# Substitutions in a minibinder against a Sporomusa HNH endonuclease motif protein

The target was the HNH endonuclease signature motif containing protein from Sporomusa.

Target sequence: MMVTPIPKTPRVSDRKTFERCKSETCEVDGSPTYGIGPHHIITRGASGPDIPENLIQLCWTCHYVKIPAGKYSQDFLFGVVGRRLRKSGEECRKAVRRAMGYAVT

Starting minibinder sequence: SLEEQMEARGLTRRGARIVRRAYRIFRPFVYRKYAHESEEARERRIEEFAQEALDAQQEIDEERREERRRNGGGADDDDDD

In silico complex, binder last:
């Protein structure tokens, strides 16, 4: 009899939170977003969670040009999100790390 | 075609990636949101967003060139791909 593999722990996924973080305007420059979804500051590929502290609504050019070009650091993006959430960017990053199971799990 | 358009523009490898990504990602959105418009109008919207993406990259490149000039042509940064 073959033992089945242990399932991997899934990343925090939350469609309702993802949808609530959508906005019609870019949180960085105010440009229209045309309904694209928010950007994960810690990416899904890095197991970034669907929590408000990790989700920033960007316009098309910020999301697909400026982020990949390195124009905005993660600390900057967490700072922008922090203003919306009335907390520091550092508090946002800590919340994300906790949701990922790092530091104090 | 998209490839012919990119060649006619003389895009760099990075520019071509930006345009391909813009078409892949934005085309389904435009076709759903603007389904009431003609195909020509929808394709124009996609091209406008692709051009905005290229313009944004050119602005970043110019900003980094200016920063290098102000800093005496000192350190390169990682905005050069």
């Amino acid at each position: 009899m073959m033992v089945t593999p242990i399932p991997k722990t899934p990343r925090v996924s939350d469609r309702k939170t993802f949808e609530r973080c959508k906005s019609e305007t870019c949180e960085v420059d105010g440009s229209p977003t045309y309904g694209i979804g928010p950007h994960h500051i810690i990416t899904r590929g890095a197991s970034g969670p669907d929590i408000p502290e990790n989700l920033i609504q960007l316009c098309w050019t910020c999301h697909y040009v400026k982020i990949p070009a390195g124009k905005y650091s993660q600390d900057f993006l967490f700072g922008v999100v922090g203003r919306r959430l009335r907390k520091s960017g550092e508090e946002c990053r800590k919340a994300v790390r906790r949701a990922m199971g790092y530091a104090v799990t | 075609s998209l490839e012919e358009q990119m060649e006619a523009r003389g895009l760099t490898r990075r520019g071509a990636r930006i345009v391909r990504r813009a078409y892949r990602i934005f085309r389904p959105f435009v076709y759903r949101k603007y389904a009431h418009e003609s195909e020509e109008a929808r394709e124009r919207r996609i091209e406008e967003f692709a051009q905005e993406a290229l313009d944004a990259q050119q602005e970043i490149d110019e900003e980094r060139r200016e920063e290098r000039r102000r800093n005496g042509g000192g350190a390169d940064d990682d905005d050069d791909d």

All structures and binding effects described here were computed, and none was measured.

Step 1. The substitution F49M replaced a phenylalanine in the binder's third helix that rested against target Y34 and W60. Predicted binding was essentially unchanged, and the starting design remained the running best. The methionine reached the same aromatic residues, which suggests that a flexible hydrophobic side chain can cover this surface about as well as a ring.

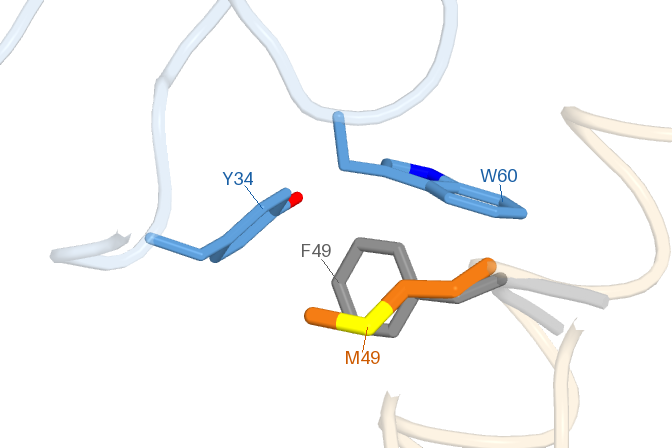
F49M beside target Y34 and W60, with the old side chain in gray, the new one in orange and the target's residues in blue. Each close-up shows one of several predicted models, with close polar atoms joined by dashes; the text counts only contacts that most of the models share.

Step 2. Farther along helix 3, E63L put leucine in place of a glutamate that formed a salt bridge with target K71. Predicted affinity fell, so the glutamate stayed. The variant could not be placed on the target with confidence, leaving the leucine's contacts unknown. An uncharged side chain cannot pair with the positive charge of lysine, however, and the loss of that attraction is the likely cause.

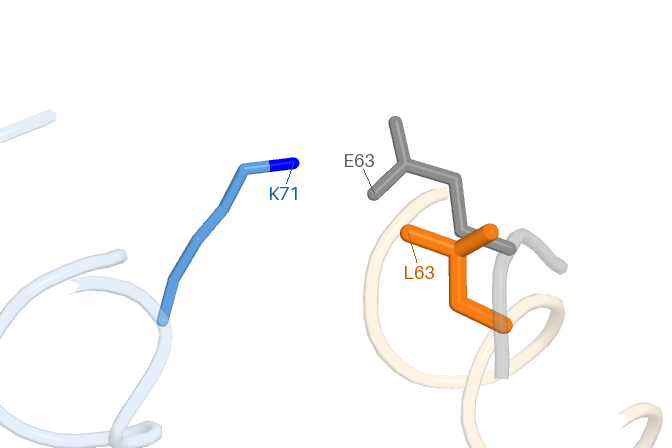
E63L shown with target K71.

Step 3. In helix 2, F29M exchanged a phenylalanine lying against target G35, a loop residue, for methionine. This substitution was predicted to boost binding, and the variant became the running best. M29 lay against target Y34 instead, while binder E52 picked up a contact with target T61. Glycine has no side chain to offer a partner, so the tyrosine ring probably gave methionine a better surface, though the adjustment at E52 may also have contributed.

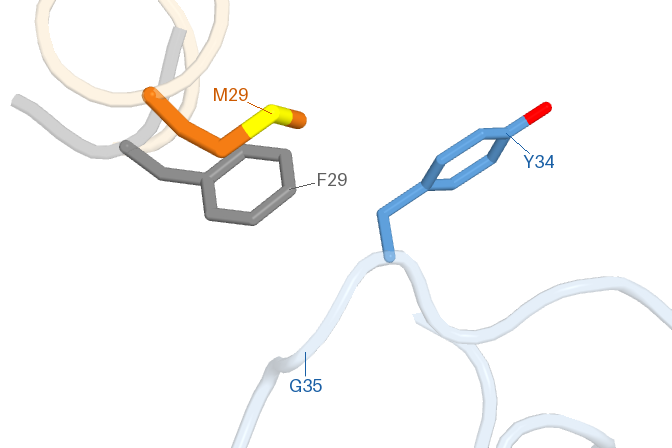
F29M shown with target Y34 and G35.

Step 4. With M29 in place, I60T changed a helix 3 isoleucine that sat against target K66 and A69. The result was a large predicted loss, and the substitution was dropped. No reliable bound arrangement emerged. Threonine branches as isoleucine does but is shorter and carries a hydroxyl, so it plausibly made a poorer partner for the methyl group of alanine and the hydrocarbon stem of lysine.

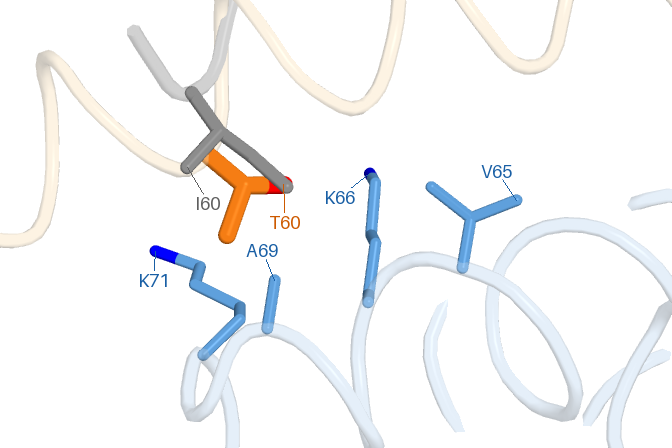
I60T among target V65, K66, A69 and K71.

Step 5. I60E replaced the same isoleucine, the neighbor of target K66 and A69, with a negatively charged glutamate. Predicted affinity was far lower than for the running best, which kept I60. The modelled complex was too uncertain to assign contacts. Nearby target lysines might seem to invite an acid, but the result suggests that nonpolar contact mattered more here than a possible charge pair.

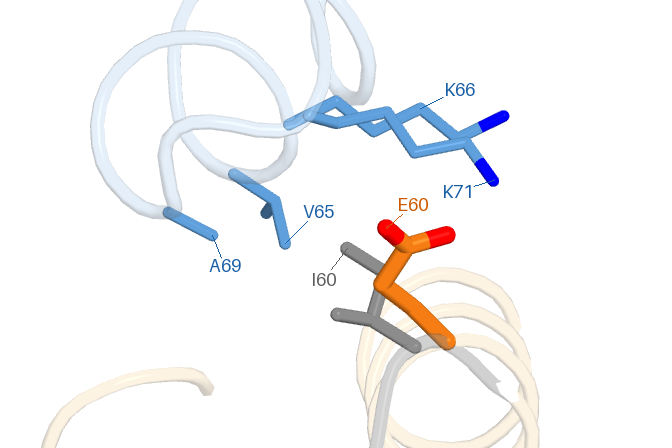
I60E laid onto the earlier design's pose, with target V65, K66, A69 and K71.

Step 6. F26Y added a hydroxyl to a helix 2 phenylalanine that touched target I36 and W60. Predicted binding was sharply reduced, and the running best stood. The tyrosine's contacts could not be established because the variant had no dependable placement. One possible explanation is that the tip of the ring had little room in this arrangement, so that even a small polar extension was hard to accommodate.

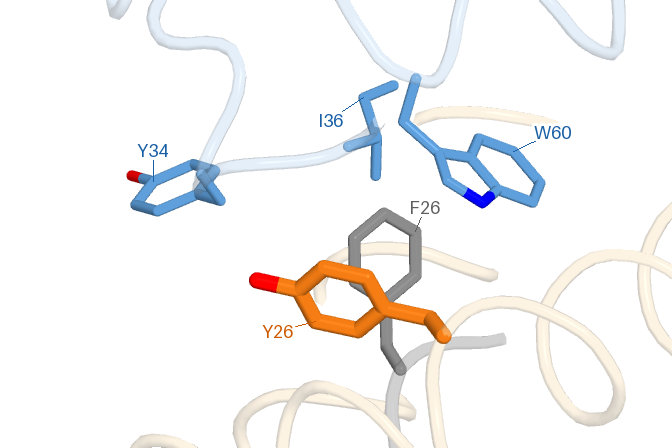
F26Y near target Y34, I36 and W60.

Step 7. The substitutions A22Y, A53R and R64T were made together. Binder A22 in helix 2 and A53 in helix 3 both touched target W60, while R64 in helix 3 formed a hydrogen bond to the backbone of target A69. The combination was predicted to diminish binding greatly, and none of it was kept. How this variant would sit on the target remained unclear. Large side chains in place of the alanines may have crowded W60, and threonine may have been too short to reach the backbone, but no single substitution can be blamed.

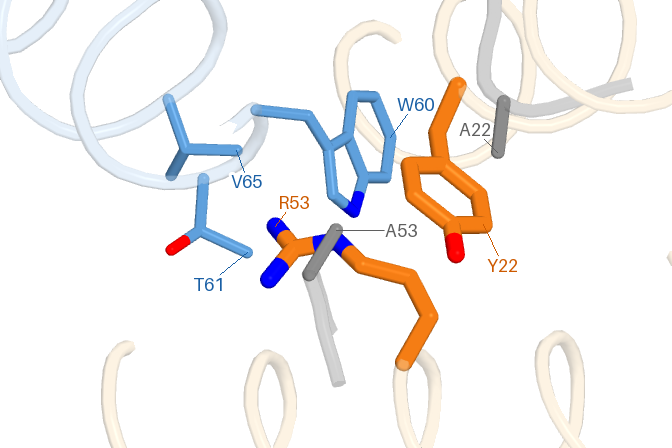
A53R and A22Y laid onto the earlier design's pose, with target W60, T61 and V65.

Step 8. I60A trimmed the helix 3 isoleucine that contacted target K66 and A69 down to a methyl side chain. Predicted affinity fell steeply, so isoleucine was again retained. This variant also lacked a trustworthy bound model. Since alanine is nonpolar and favors helices, added polarity alone could not explain all the losses at position 60. Taken together, threonine, glutamate and alanine point to a need for substantial hydrophobic bulk.

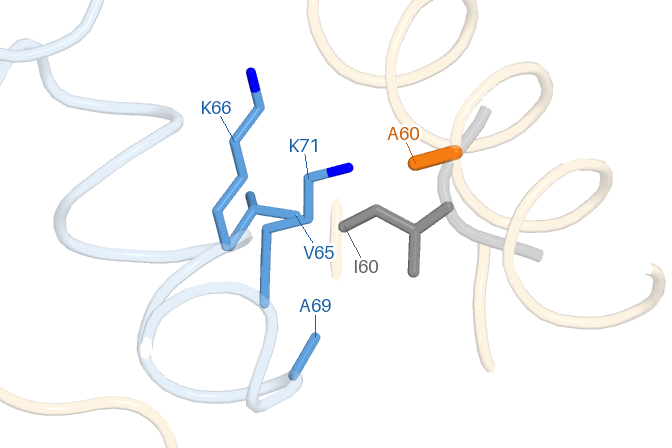
I60A laid onto the earlier design's pose, with target V65, K66, A69 and K71.

Step 9. Q57M replaced a helix 3 glutamine that leaned on target V65 with methionine. It brought a large predicted gain and joined F29M in the running best. M57 touched both V65 and A69 of the target, and the binder shifted its position. Binder R14 gained a hydrogen bond to the backbone of target P68 and a contact with A69, and binder I18 met target V65. In exchange, binder R21 left target Y64, and binder A22 and I25 left target W60. A nonpolar thioether probably suited the valine and alanine better than a polar amide had, although its local effect cannot be separated from the wider rearrangement.

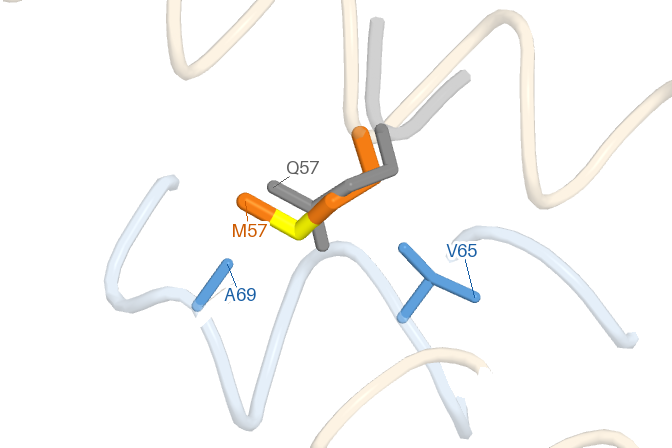
Q57M shown with target V65 and A69.

Step 10. K33R exchanged one positive side chain for another in helix 2, where the lysine only grazed target Y34 and G35. Predicted affinity stayed about level, and the substitution was not adopted. The arginine made fuller contact with target Y34 and binder I25 regained target W60, but binder R14 lost its contact with target A69. These small changes may have offset one another.

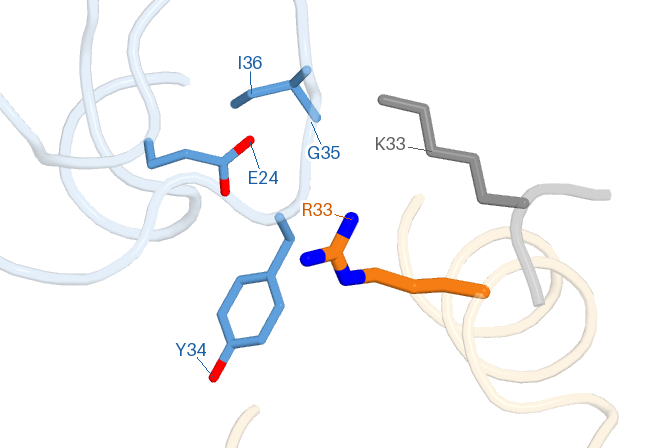
K33R near target E24, Y34, G35 and I36.

Step 11. A56Q lengthened a helix 3 alanine that had only marginal contact with target T61, V65 and K66. Predicted binding was reduced, and the alanine stayed. Q56 lay against target T61 and formed a hydrogen bond with it, while binder E52 lost its own hydrogen bond to that threonine. Binder A22 also moved from target Y64 to W60. The larger side chain may have nudged the helices out of their preferred fit, a reminder that a new hydrogen bond need not benefit the interface as a whole.

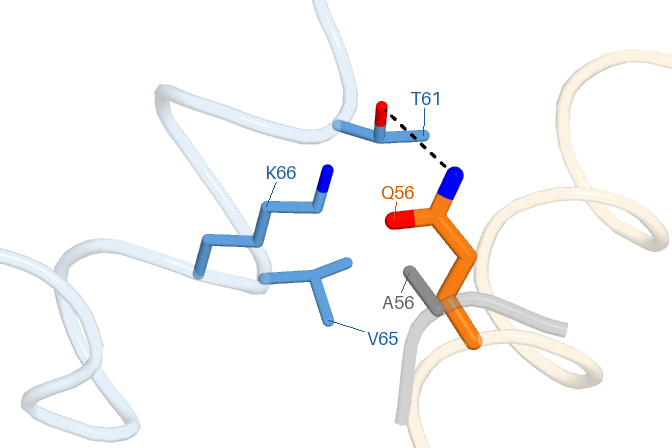
A56Q among target T61, V65 and K66.

Step 12. F26T put a small, polar threonine in place of the helix 2 phenylalanine, which now rested on target W60. There was no appreciable change in predicted binding, and the running best kept F26. Threonine still touched W60, so an aromatic ring appeared dispensable. Both threonine and tyrosine carry a hydroxyl, which suggests that the trouble with F26Y lay in its length or in where that group sat. The comparison is imperfect, because the binder had shifted between those steps.

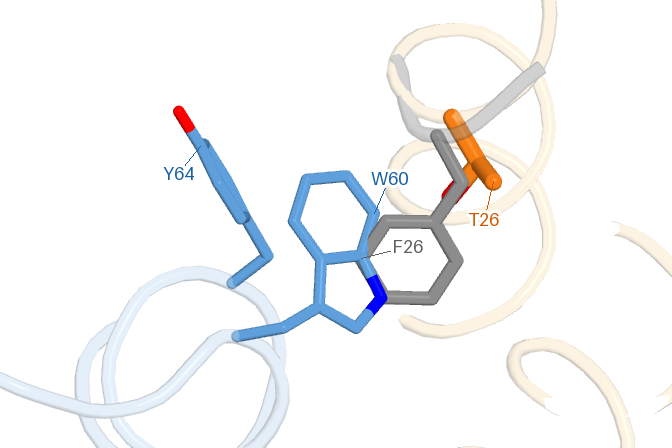
F26T shown with target W60 and Y64.

Step 13. A22R introduced a long, charged arginine at a helix 2 position where alanine touched target Y64. Predicted affinity was much lower, and the variant was set aside. R22 still contacted Y64, but binder I25 lost its hold on that tyrosine and binder R14 lost its contact with target A69. A small residue at position 22 probably lets the helix approach closely enough for its neighbors to engage. The loss in step 7, which included A22Y, fits that reading without proving it.

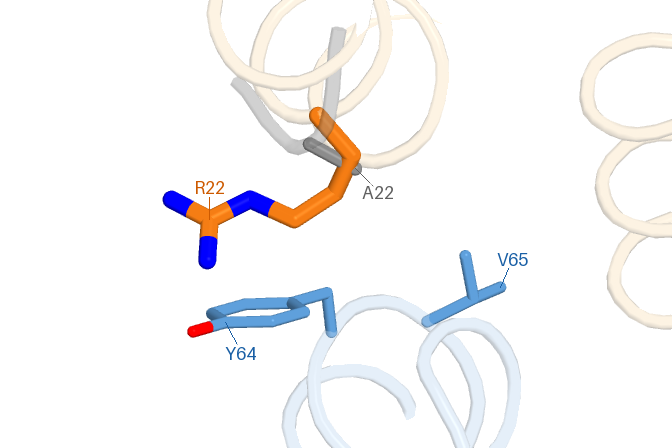
A22R beside target Y64 and V65.

Step 14. I18L moved the branch point of a helix 2 side chain that nestled against target V65, P68 and A69. The substitution was predicted to diminish binding and was not carried forward. Leucine kept P68 and A69 but no longer reached V65, and the contact between binder R14 and target A69 also disappeared. Isoleucine and leucine match closely in size and hydrophobicity, so shape was the likely difference.

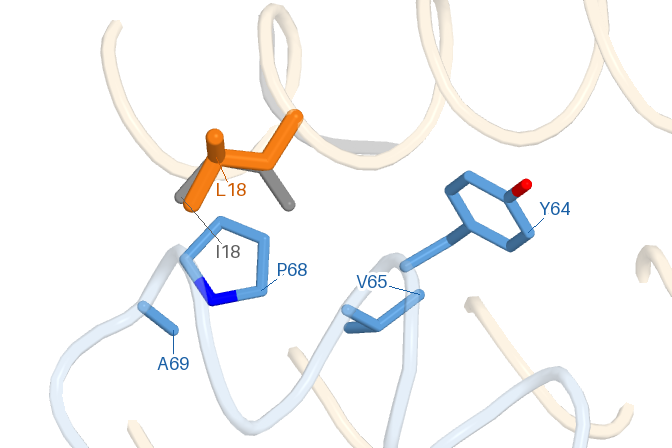
I18L among target Y64, V65, P68 and A69.

Step 15. E52Q removed the charge from a helix 3 glutamate that lay against target T61 and formed a hydrogen bond with it. Predicted binding was about the same, leaving the running best as it was. The glutamine only brushed T61 and made no hydrogen bond to it. That bond may have been worth little overall, as often happens when polar groups can interact with water instead.

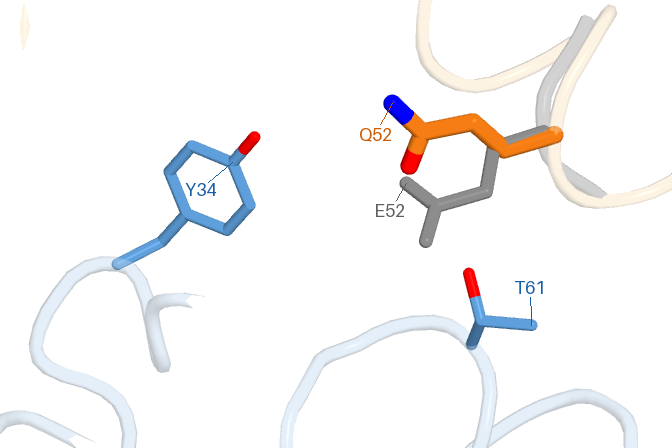
E52Q shown with target Y34 and T61.

Step 16. I25L, E52S and E62D were introduced together. Binder I25 in helix 2 touched target Y64. In helix 3, E52 touched target T61 and formed a hydrogen bond with it, while E62 had no consistent contact with the target. Predicted affinity rose, and all three substitutions entered the running best. L25 spanned target W60 and Y64, S52 kept the hydrogen bond to T61 with a shorter side chain, and D62 still had no lasting partner on the target. Broader coverage of the aromatic rings or a more compact polar contact could explain the gain, but none of these substitutions was tested alone.

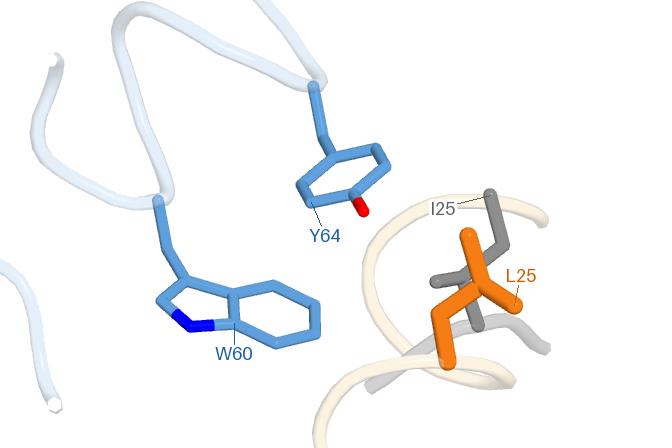
I25L beside target W60 and Y64.

The design from step 16 was the best overall. It carried I25L, F29M, E52S, Q57M and E62D, its interface was modelled with confidence, and its predicted affinity was far higher than that of the starting design.

Final minibinder sequence: SLEEQMEARGLTRRGARIVRRAYRLFRPMVYRKYAHESEEARERRIEEFAQSALDAMQEIDDERREERRRNGGGADDDDDD

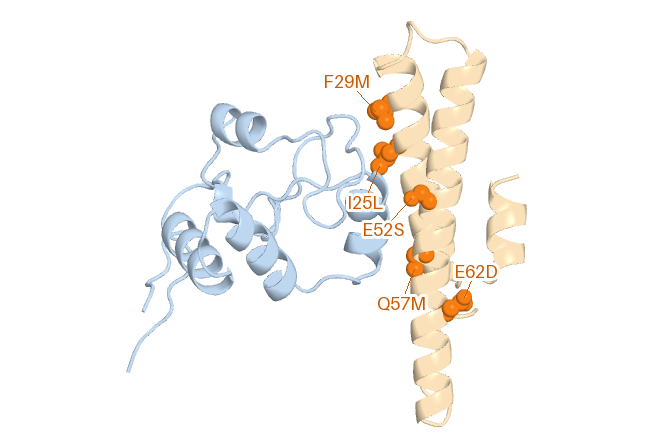
The whole final complex, with the target in pale blue, the binder in pale orange and the side chains that differ from the start as orange spheres.

For this target, the predictions favor hydrophobic side chains of the right shape against the helical surface formed by target V65, K66, P68 and A69. Methionine at binder position 57 gave the only large predicted gain from a single substitution. Isoleucine was preferred at position 60 over every replacement tried, and at position 18 over leucine. Around this patch, the predictions favor an acid at binder position 63 to pair with target K71. Binder R14 and R64 formed hydrogen bonds to the backbone of target P68 and A69, respectively, though neither was changed on its own.

The target's aromatic residues Y34, W60 and Y64 formed the other main surface, covered in the final model by binder A22, L25, F26, M29 and F49. Binder K33 also bonded to the backbone of target Y34, and the binder's own Y34 touched that same residue. Here the predictions favor mostly nonpolar coverage without demanding rings: methionine outperformed phenylalanine at binder position 29 and matched it at 49, and threonine was tolerated at 26. Opposite target T61, binder position 52 accepted glutamate, glutamine or, alongside other substitutions, serine.

The predictions argue against shrinking binder I60 or making it polar, against replacing E63 with a nonpolar residue, and against tyrosine at position 26, at least in the earlier arrangement. They also favor keeping binder positions 22 and 56 small, probably so that both helices can lie close to the target.